Student: One tyrosine stands out at this site, the only aromatic residue among aliphatic and charged neighbors. What protein is it part of?

Tutor: Ten1, a subunit of the telomere-associated CST complex, here from Dothideomycetes. The binder is a nanobody. Every structure and outcome we discuss is computed, and none rests on a binding measurement.

Student: Then these are the sequences, each numbered sequentially, with no antibody numbering scheme.

Target: MSGPVPSNLVLLGDLGKCAPGTKVRFLGCVEEYVIKTGTLRLKHDFSASSAPVVANVDIEHVLERVKRSDLELGTWLNVIGHVEHRPEKGVFIQAVAIWDAGNVDLKAYEKAVEKRKEVG

Starting nanobody: QVQLVESGGGLVQAGGSLRLSCAASGSTSGIKNMGWYRQAPGKQRDFLAVILKIGITLYADSVKGRFTISRDNAKNTAYLQMNSLKVEDTAVYYCAAGRSARLEFDYWGQGTQVTVSS

A model of the two together, with the target as the first chain:
Amino acid sequence: MSGPVPSNLVLLGDLGKCAPGTKVRFLGCVEEYVIKTGTLRLKHDFSASSAPVVANVDIEHVLERVKRSDLELGTWLNVIGHVEHRPEKGVFIQAVAIWDAGNVDLKAYEKAVEKRKEVG
Amino acid sequence: QVQLVESGGGLVQAGGSLRLSCAASGSTSGIKNMGWYRQAPGKQRDFLAVILKIGITLYADSVKGRFTISRDNAKNTAYLQMNSLKVEDTAVYYCAAGRSARLEFDYWGQGTQVTVSS
């Protein structure tokens, strides 16, 4: 089967396990936007994971399409992007799409991600 | 190319207010941030404030609460409202603009003098 490589649906906490260049899709809640580096910090610390992980999302290439409300503290976002590993800062995502997730059902999302892992 | 022209500088007494404007012209559609710096004689250029096209701002601690940055995207113009001015605010004020979502600037104005007298 050939065609464009689809994004991998993952939990934010598992982004560090993805190889550089992997196209991922994940859900994250806005913690902070860091103007100095153009970086959106997202978290997913509502699952039973042992330690919260912060994803660093570079929004340089999607800034024209995001709204101020998308970047407010507590907003849930869908992110599609490519994984980058930066030694001094951990896992970064170069975003290709970001949009408001609205009233997301986090438990349903987590189950959907776990179901995808079982198939693979 | 982008050209930036500052206006609104001048002489003001301590405690007073000034509003600076920075009009961008040229190839302005790629501008993602606009900001203000200042430089007093013999000192390094100091960051004051930046505003993104979507309205998010950052201020230097030294001016929080006294200075307000804003922008009019339709006019490609940024403003710096400066209240409660102090003699220490005397400097040349520079507008900056960049094509980046971060604190990076590609274009600079020639500056406008602000002098605060006691």
């Amino acid at each position: 089967m050939s065609g464009p490589v689809p994004s991998n649906l993952v939990l934010l906490g598992d982004l560090g396990k993805c190889a550089p260049g992997t196209k991922v899709r994940f859900l994250g809640c806005v913690e902070e936007y860091v103007i100095k580096t153009g970086t959106l910090r997202l978290k997913h610390d509502f699952s039973a994971s042992s330690a919260p992980v912060v994803a660093n999302v570079d929004i340089e290439h999607v800034l024209e399409r995001v709204k101020r409300s998308d970047l407010e503290l507590g907003t849930w976002l869908n992110v599609i992007g490519h994984v980058e590993h930066r030694p001094e800062k951990g896992v970064f995502i170069q975003a290709v799409a970001i949009w408001d997730a609205g009233n997301v059902d986090l438990k349903a999302y987590e189950k959907a991600v776990e179901k995808r892992k079982e198939v693979g | 190319q982008v050209q930036l022209v500052e206006s609104g500088g001048g002489l003001v007494q301590a405690g007073g207010s000034l509003r600076l404007s920075c009009a961008a012209s040229g190839s302005t559609s790629g501008i993602k941030n606009m900001g203000w710096y200042r430089q007093a004689p013999g000192k390094q250029r100091d960051f004051l404030a930046v505003i993104l096209k979507i309205g998010i701002t950052l201020y230097a601690d030294s001016v929080k609460g006294r200075f307000t940055i804003s922008r009019d995207n339709a006019k490609n113009t940024a403003y710096l409202q400066m209240n409660s001015l102090k003699v220490e605010d005397t400097a040349v004020y520079y507008c900056a603009a960049g094509r980046s979502a971060r604190l990076e600037f590609d274009y600079w104005g020639q500056g406008t003098q602000v002098t605060v007298s006691s």

What does R102Y do in the binder's CDR3?

Tutor: It is predicted to be deleterious. R102 lies against target T37 and forms a salt bridge with target D58. Tyrosine cannot supply that positive charge, which may matter, but the variant has no reliable modelled pose to inspect.

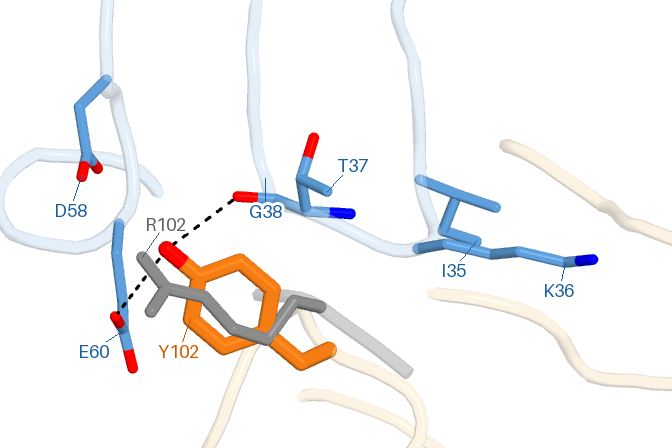
R102Y near target T37, D58 and E60, with the old side chain gray, the new one orange and target residues blue. Here and below, any dashes link polar atoms that lie close in one sampled model; the text follows the consensus of the predictions, so the two can differ.

Student: And next door, L103T?

Tutor: The calculation disfavors it. Binder L103 makes a backbone-to-backbone hydrogen bond with target I35 and rests against K36, both in a helix. Threonine is shorter and more polar, so it may cover that surface poorly, though this complex is also too uncertain to read.

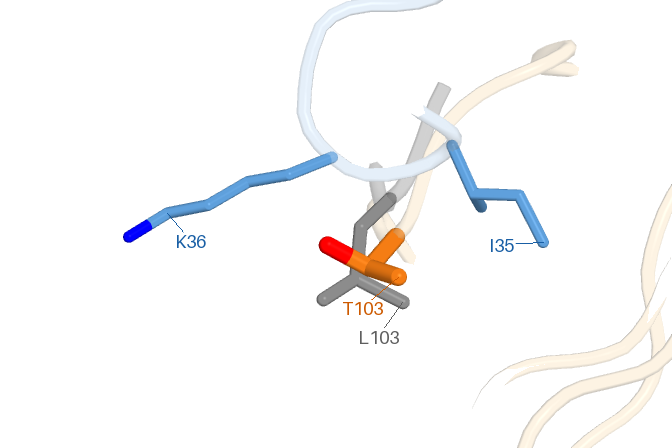
L103T beside target I35 and K36.

Student: What about L103I, which stays hydrophobic?

Tutor: That is also predicted to be harmful, again without a trustworthy pose. Hydrophobicity alone seems insufficient. Isoleucine and threonine both branch right beside the backbone, which might disturb the hydrogen bond that leucine allows.

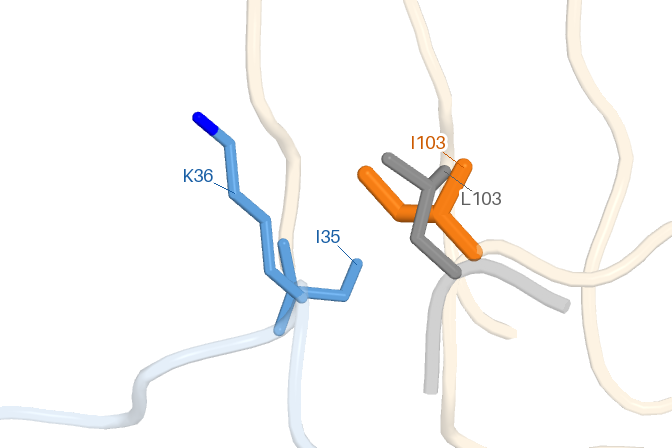
L103I with target I35 and K36.

Student: How does K32L fare in CDR1?

Tutor: It is predicted to be neutral, so the parent sequence stays. Binder K32 forms a salt bridge with target E60, hydrogen-bonds to its backbone and touches L63. Leucine trades the polar contacts for packing against L63 and E64, while binder A101 loses its hydrogen bond to E60 and its contact with L63. The lysine's charge appears dispensable.

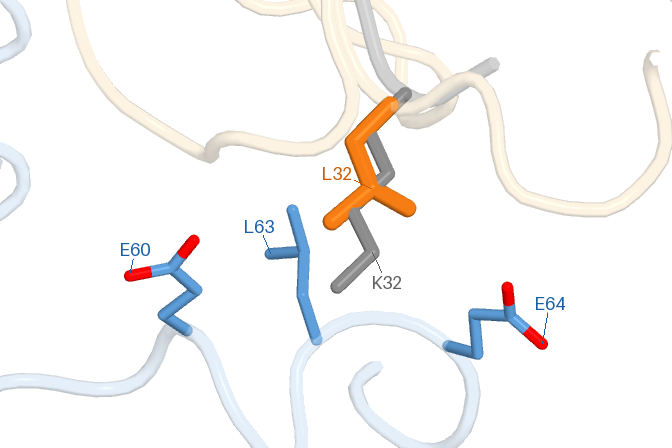
K32L among target E60, L63 and E64.

Student: And L58M in CDR2?

Tutor: It is predicted to be harmless, but brings no gain. Methionine sits against target I35 just as leucine does, suggesting that either nonpolar chain serves. Binder K53 loses its salt bridge to target E64 at no evident cost.

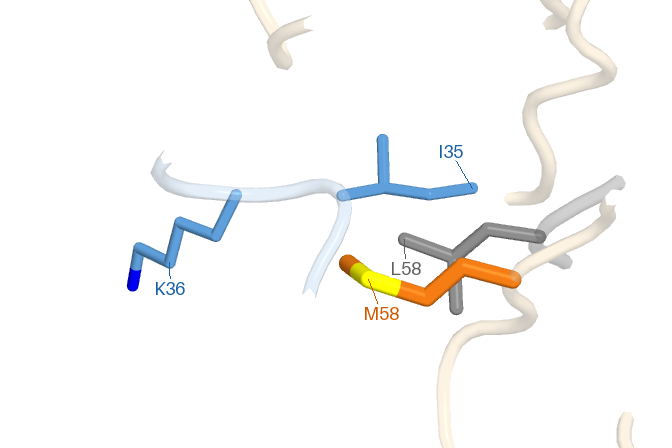
L58M next to target I35 and K36.

Student: What if that lysine itself changes, with K53L?

Tutor: The calculation neither favors nor disfavors it. The salt bridge gives way to a glancing contact with target E64. Binder K32 also loses its salt bridge to E60, and A101 its hydrogen bond there, so these polar links seem to contribute little on balance.

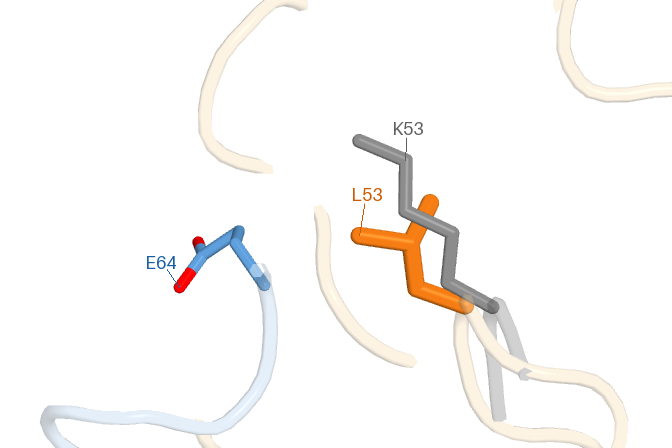
K53L facing target E64.

Student: Is K53H any different?

Tutor: It too is predicted to be neutral. Histidine settles against target L63, and binder K32 switches from E60 to E64. Binder A101 no longer packs against E60, and R102 comes near the like-charged target R86. The charged partners apparently reshuffle easily, and the parent sequence keeps K53.

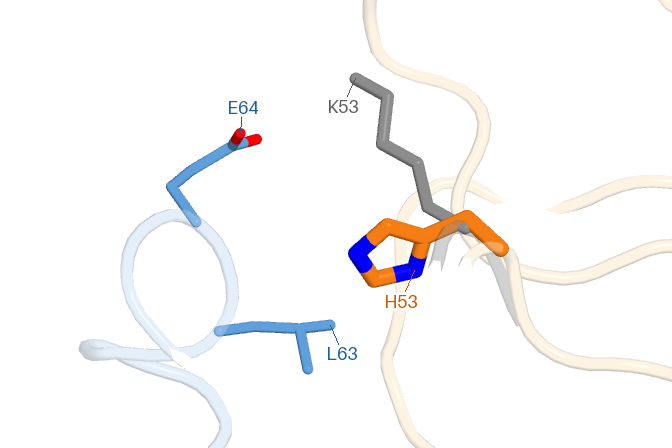
K53H alongside target L63 and E64.

Student: What happens with S100F in CDR3?

Tutor: This variant is predicted to bind more tightly, and it becomes the parent sequence. Serine hydrogen-bonds to target E60, whereas phenylalanine only grazes it. The K53–E64 and R102–D58 salt bridges from binder to target disappear, as does A101's packing on E60. The contacts do not explain the gain; perhaps the ring influences the loop's shape.

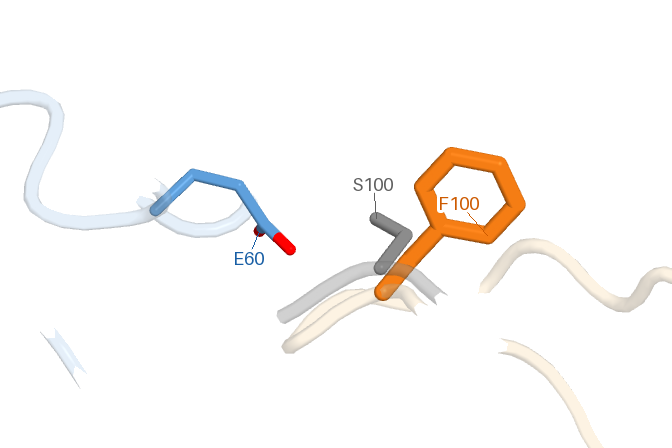
S100F close to target E60.

Student: With F100 in place, what does G55W do in CDR2?

Tutor: The predicted effect is neutral, and glycine stays. Its backbone hydrogen-bonds to target R68, while tryptophan instead spreads over K67, R68 and L71. Binder K32 exchanges its salt bridge with E60 for packing, and A101 regains contact there. There is room for a ring, but the added surface may only offset what is lost.

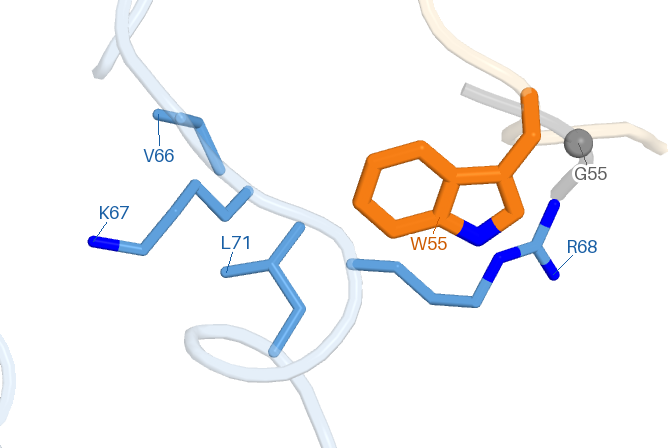
G55W by target V66, K67, R68 and L71.

Student: And the neighboring substitution, I56L?

Tutor: The calculation favors it, so L56 joins F100 in the parent sequence. Isoleucine touches target Y33, I35 and L71. Leucine keeps Y33 and L71 but swaps I35 for R68. Moving the branch outward plausibly gives a closer fit against L71 and the hydrocarbon stretch of the arginine.

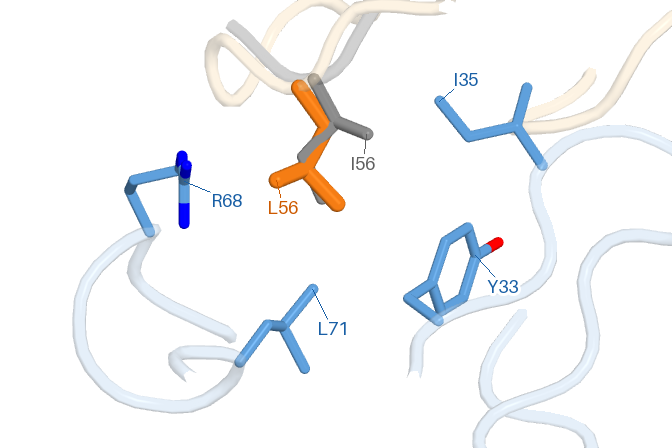
I56L amid target Y33, I35, R68 and L71.

Student: Target R68 is positively charged. What comes of G55E?

Tutor: It is predicted to be neutral and is not kept. In this parent sequence glycine only brushes R68, and glutamate does no more, forming no salt bridge. Binder I54 shifts from target L71 to L63. An opposite charge nearby does not guarantee a pairing.

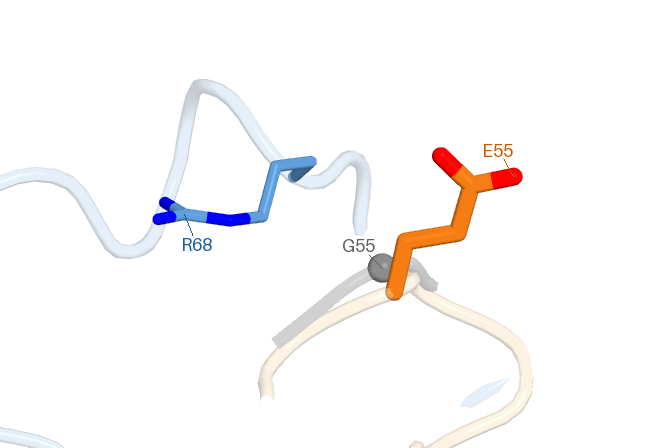
G55E near target R68.

Student: Back in CDR1, how about K32Y?

Tutor: It is predicted to be strongly beneficial, and Y32 is carried forward. Here lysine forms salt bridges with target E60 and E64 and touches L63; tyrosine retains only the L63 contact. Binder I54 gains packing on R68, while L52 loses target Y33 and A101 loses its hydrogen bond to E60. A broad ring may cover L63 better than a flexible chain, and exposed salt bridges often earn little in competition with water.

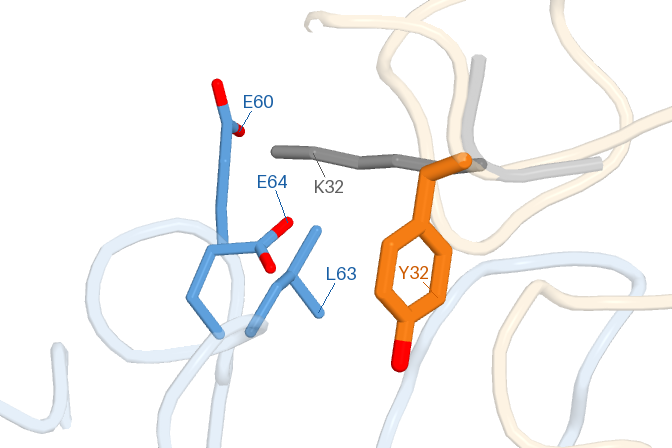
K32Y with target E60, L63 and E64.

Student: How does Y32L compare at the same position?

Tutor: That variant is predicted to bind much more weakly, so tyrosine stays. Leucine still meets target L63, but binder I54 moves from R68 to L63, L56 loses L71, and A101 loses L63 while recovering its hydrogen bond to E60. Since leucine merely matches lysine in the starting design, I infer that the benefit comes from tyrosine's size or shape, beyond simply removing a charge.

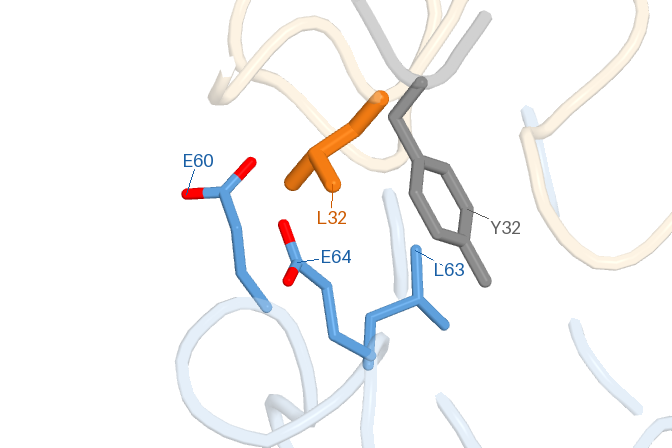
Y32L against target E60, L63 and E64.

Student: What about a ring in CDR3, with L103F?

Tutor: It is disfavored by the calculation. In the current parent sequence, leucine rests on target K36 and shares a backbone hydrogen bond with it. Phenylalanine touches both I35 and K36 but lacks that bond. Together with threonine and isoleucine, this suggests that leucine's particular shape lets the backbones meet.

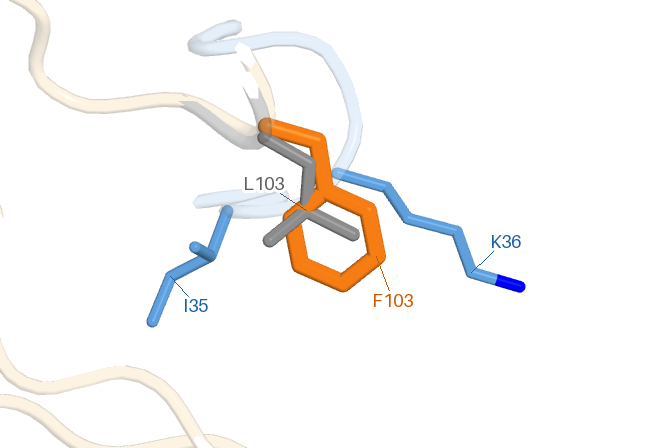
L103F beside target I35 and K36.

Student: And L56E in CDR2?

Tutor: The substitution is predicted to be harmful. Leucine packs against target R68 and L71, while glutamate forms a salt bridge with R68 and touches I35. Binder A101 regains its hydrogen bond to E60, but the L71 contact goes, along with G55's backbone hydrogen bond to R68. The charge pair probably cannot repay those losses and the cost of placing a carboxylate on a largely nonpolar patch.

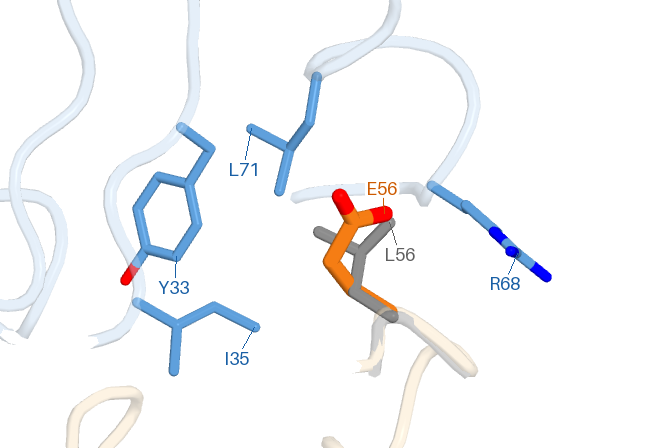
L56E among target Y33, I35, R68 and L71.

Student: What does L52F do in the same loop?

Tutor: It is predicted to be deleterious. Leucine contacts target I35, and phenylalanine adds Y33. However, binder L56 leaves R68 and L71 for I35. The larger ring seems to gain its contact by displacing a well-seated neighbor.

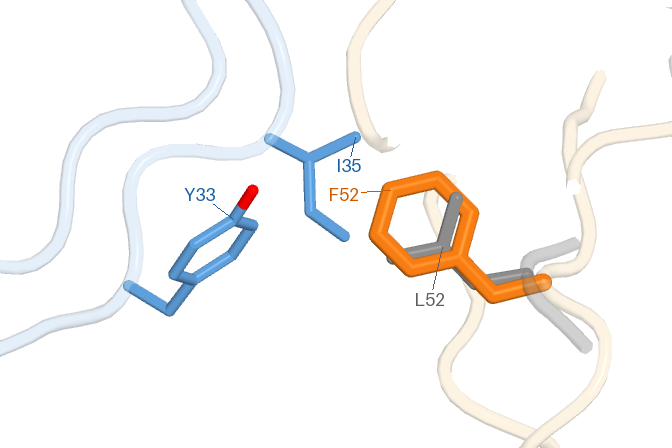
L52F next to target Y33 and I35.

Student: Which design comes out best overall?

Tutor: The one carrying S100F, I56L and K32Y. It is predicted to bind far more tightly than the starting nanobody, with a confidently modelled interface.

Final nanobody: QVQLVESGGGLVQAGGSLRLSCAASGSTSGIYNMGWYRQAPGKQRDFLAVILKIGLTLYADSVKGRFTISRDNAKNTAYLQMNSLKVEDTAVYYCAAGRFARLEFDYWGQGTQVTVSS

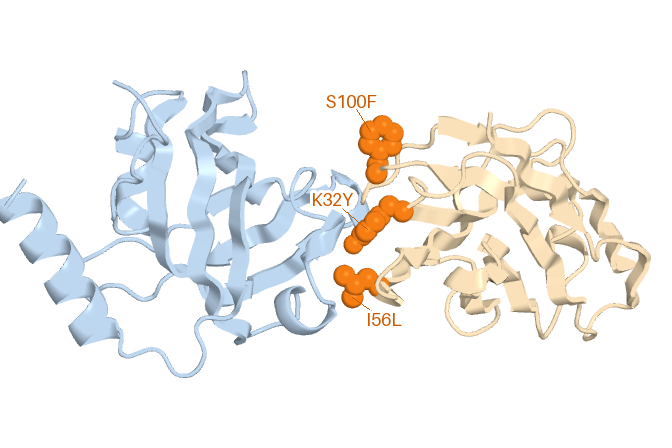
The final complex, with the target pale blue, the binder pale orange and side chains that differ from the start as orange spheres.

Student: So what does this target want from a binder?

Tutor: The predictions favor well-fitted nonpolar packing, supported by backbone hydrogen bonds. In CDR1, they prefer tyrosine at 32, over target L63. In CDR2, I54 and L56 cover target R68 and L71, G55 offers its backbone to R68, and L52 and L58 meet I35.

In CDR3, A101 hydrogen-bonds through its backbone to target Y33 and touches L63, and L103 pairs backbones with K36. Arginine is preferred to tyrosine at 102, where it lies on T37 and now pairs with E60. Phenylalanine is favored at 100, for reasons the contacts leave open.

Binder positions 53, 55 and 58 tolerate the substitutions tried, without predicted gain. The calculations argue against leucine in place of Y32, a bulky ring at 52 or 103, branching beside the backbone at 103, and giving up the packing at 56 for a salt bridge.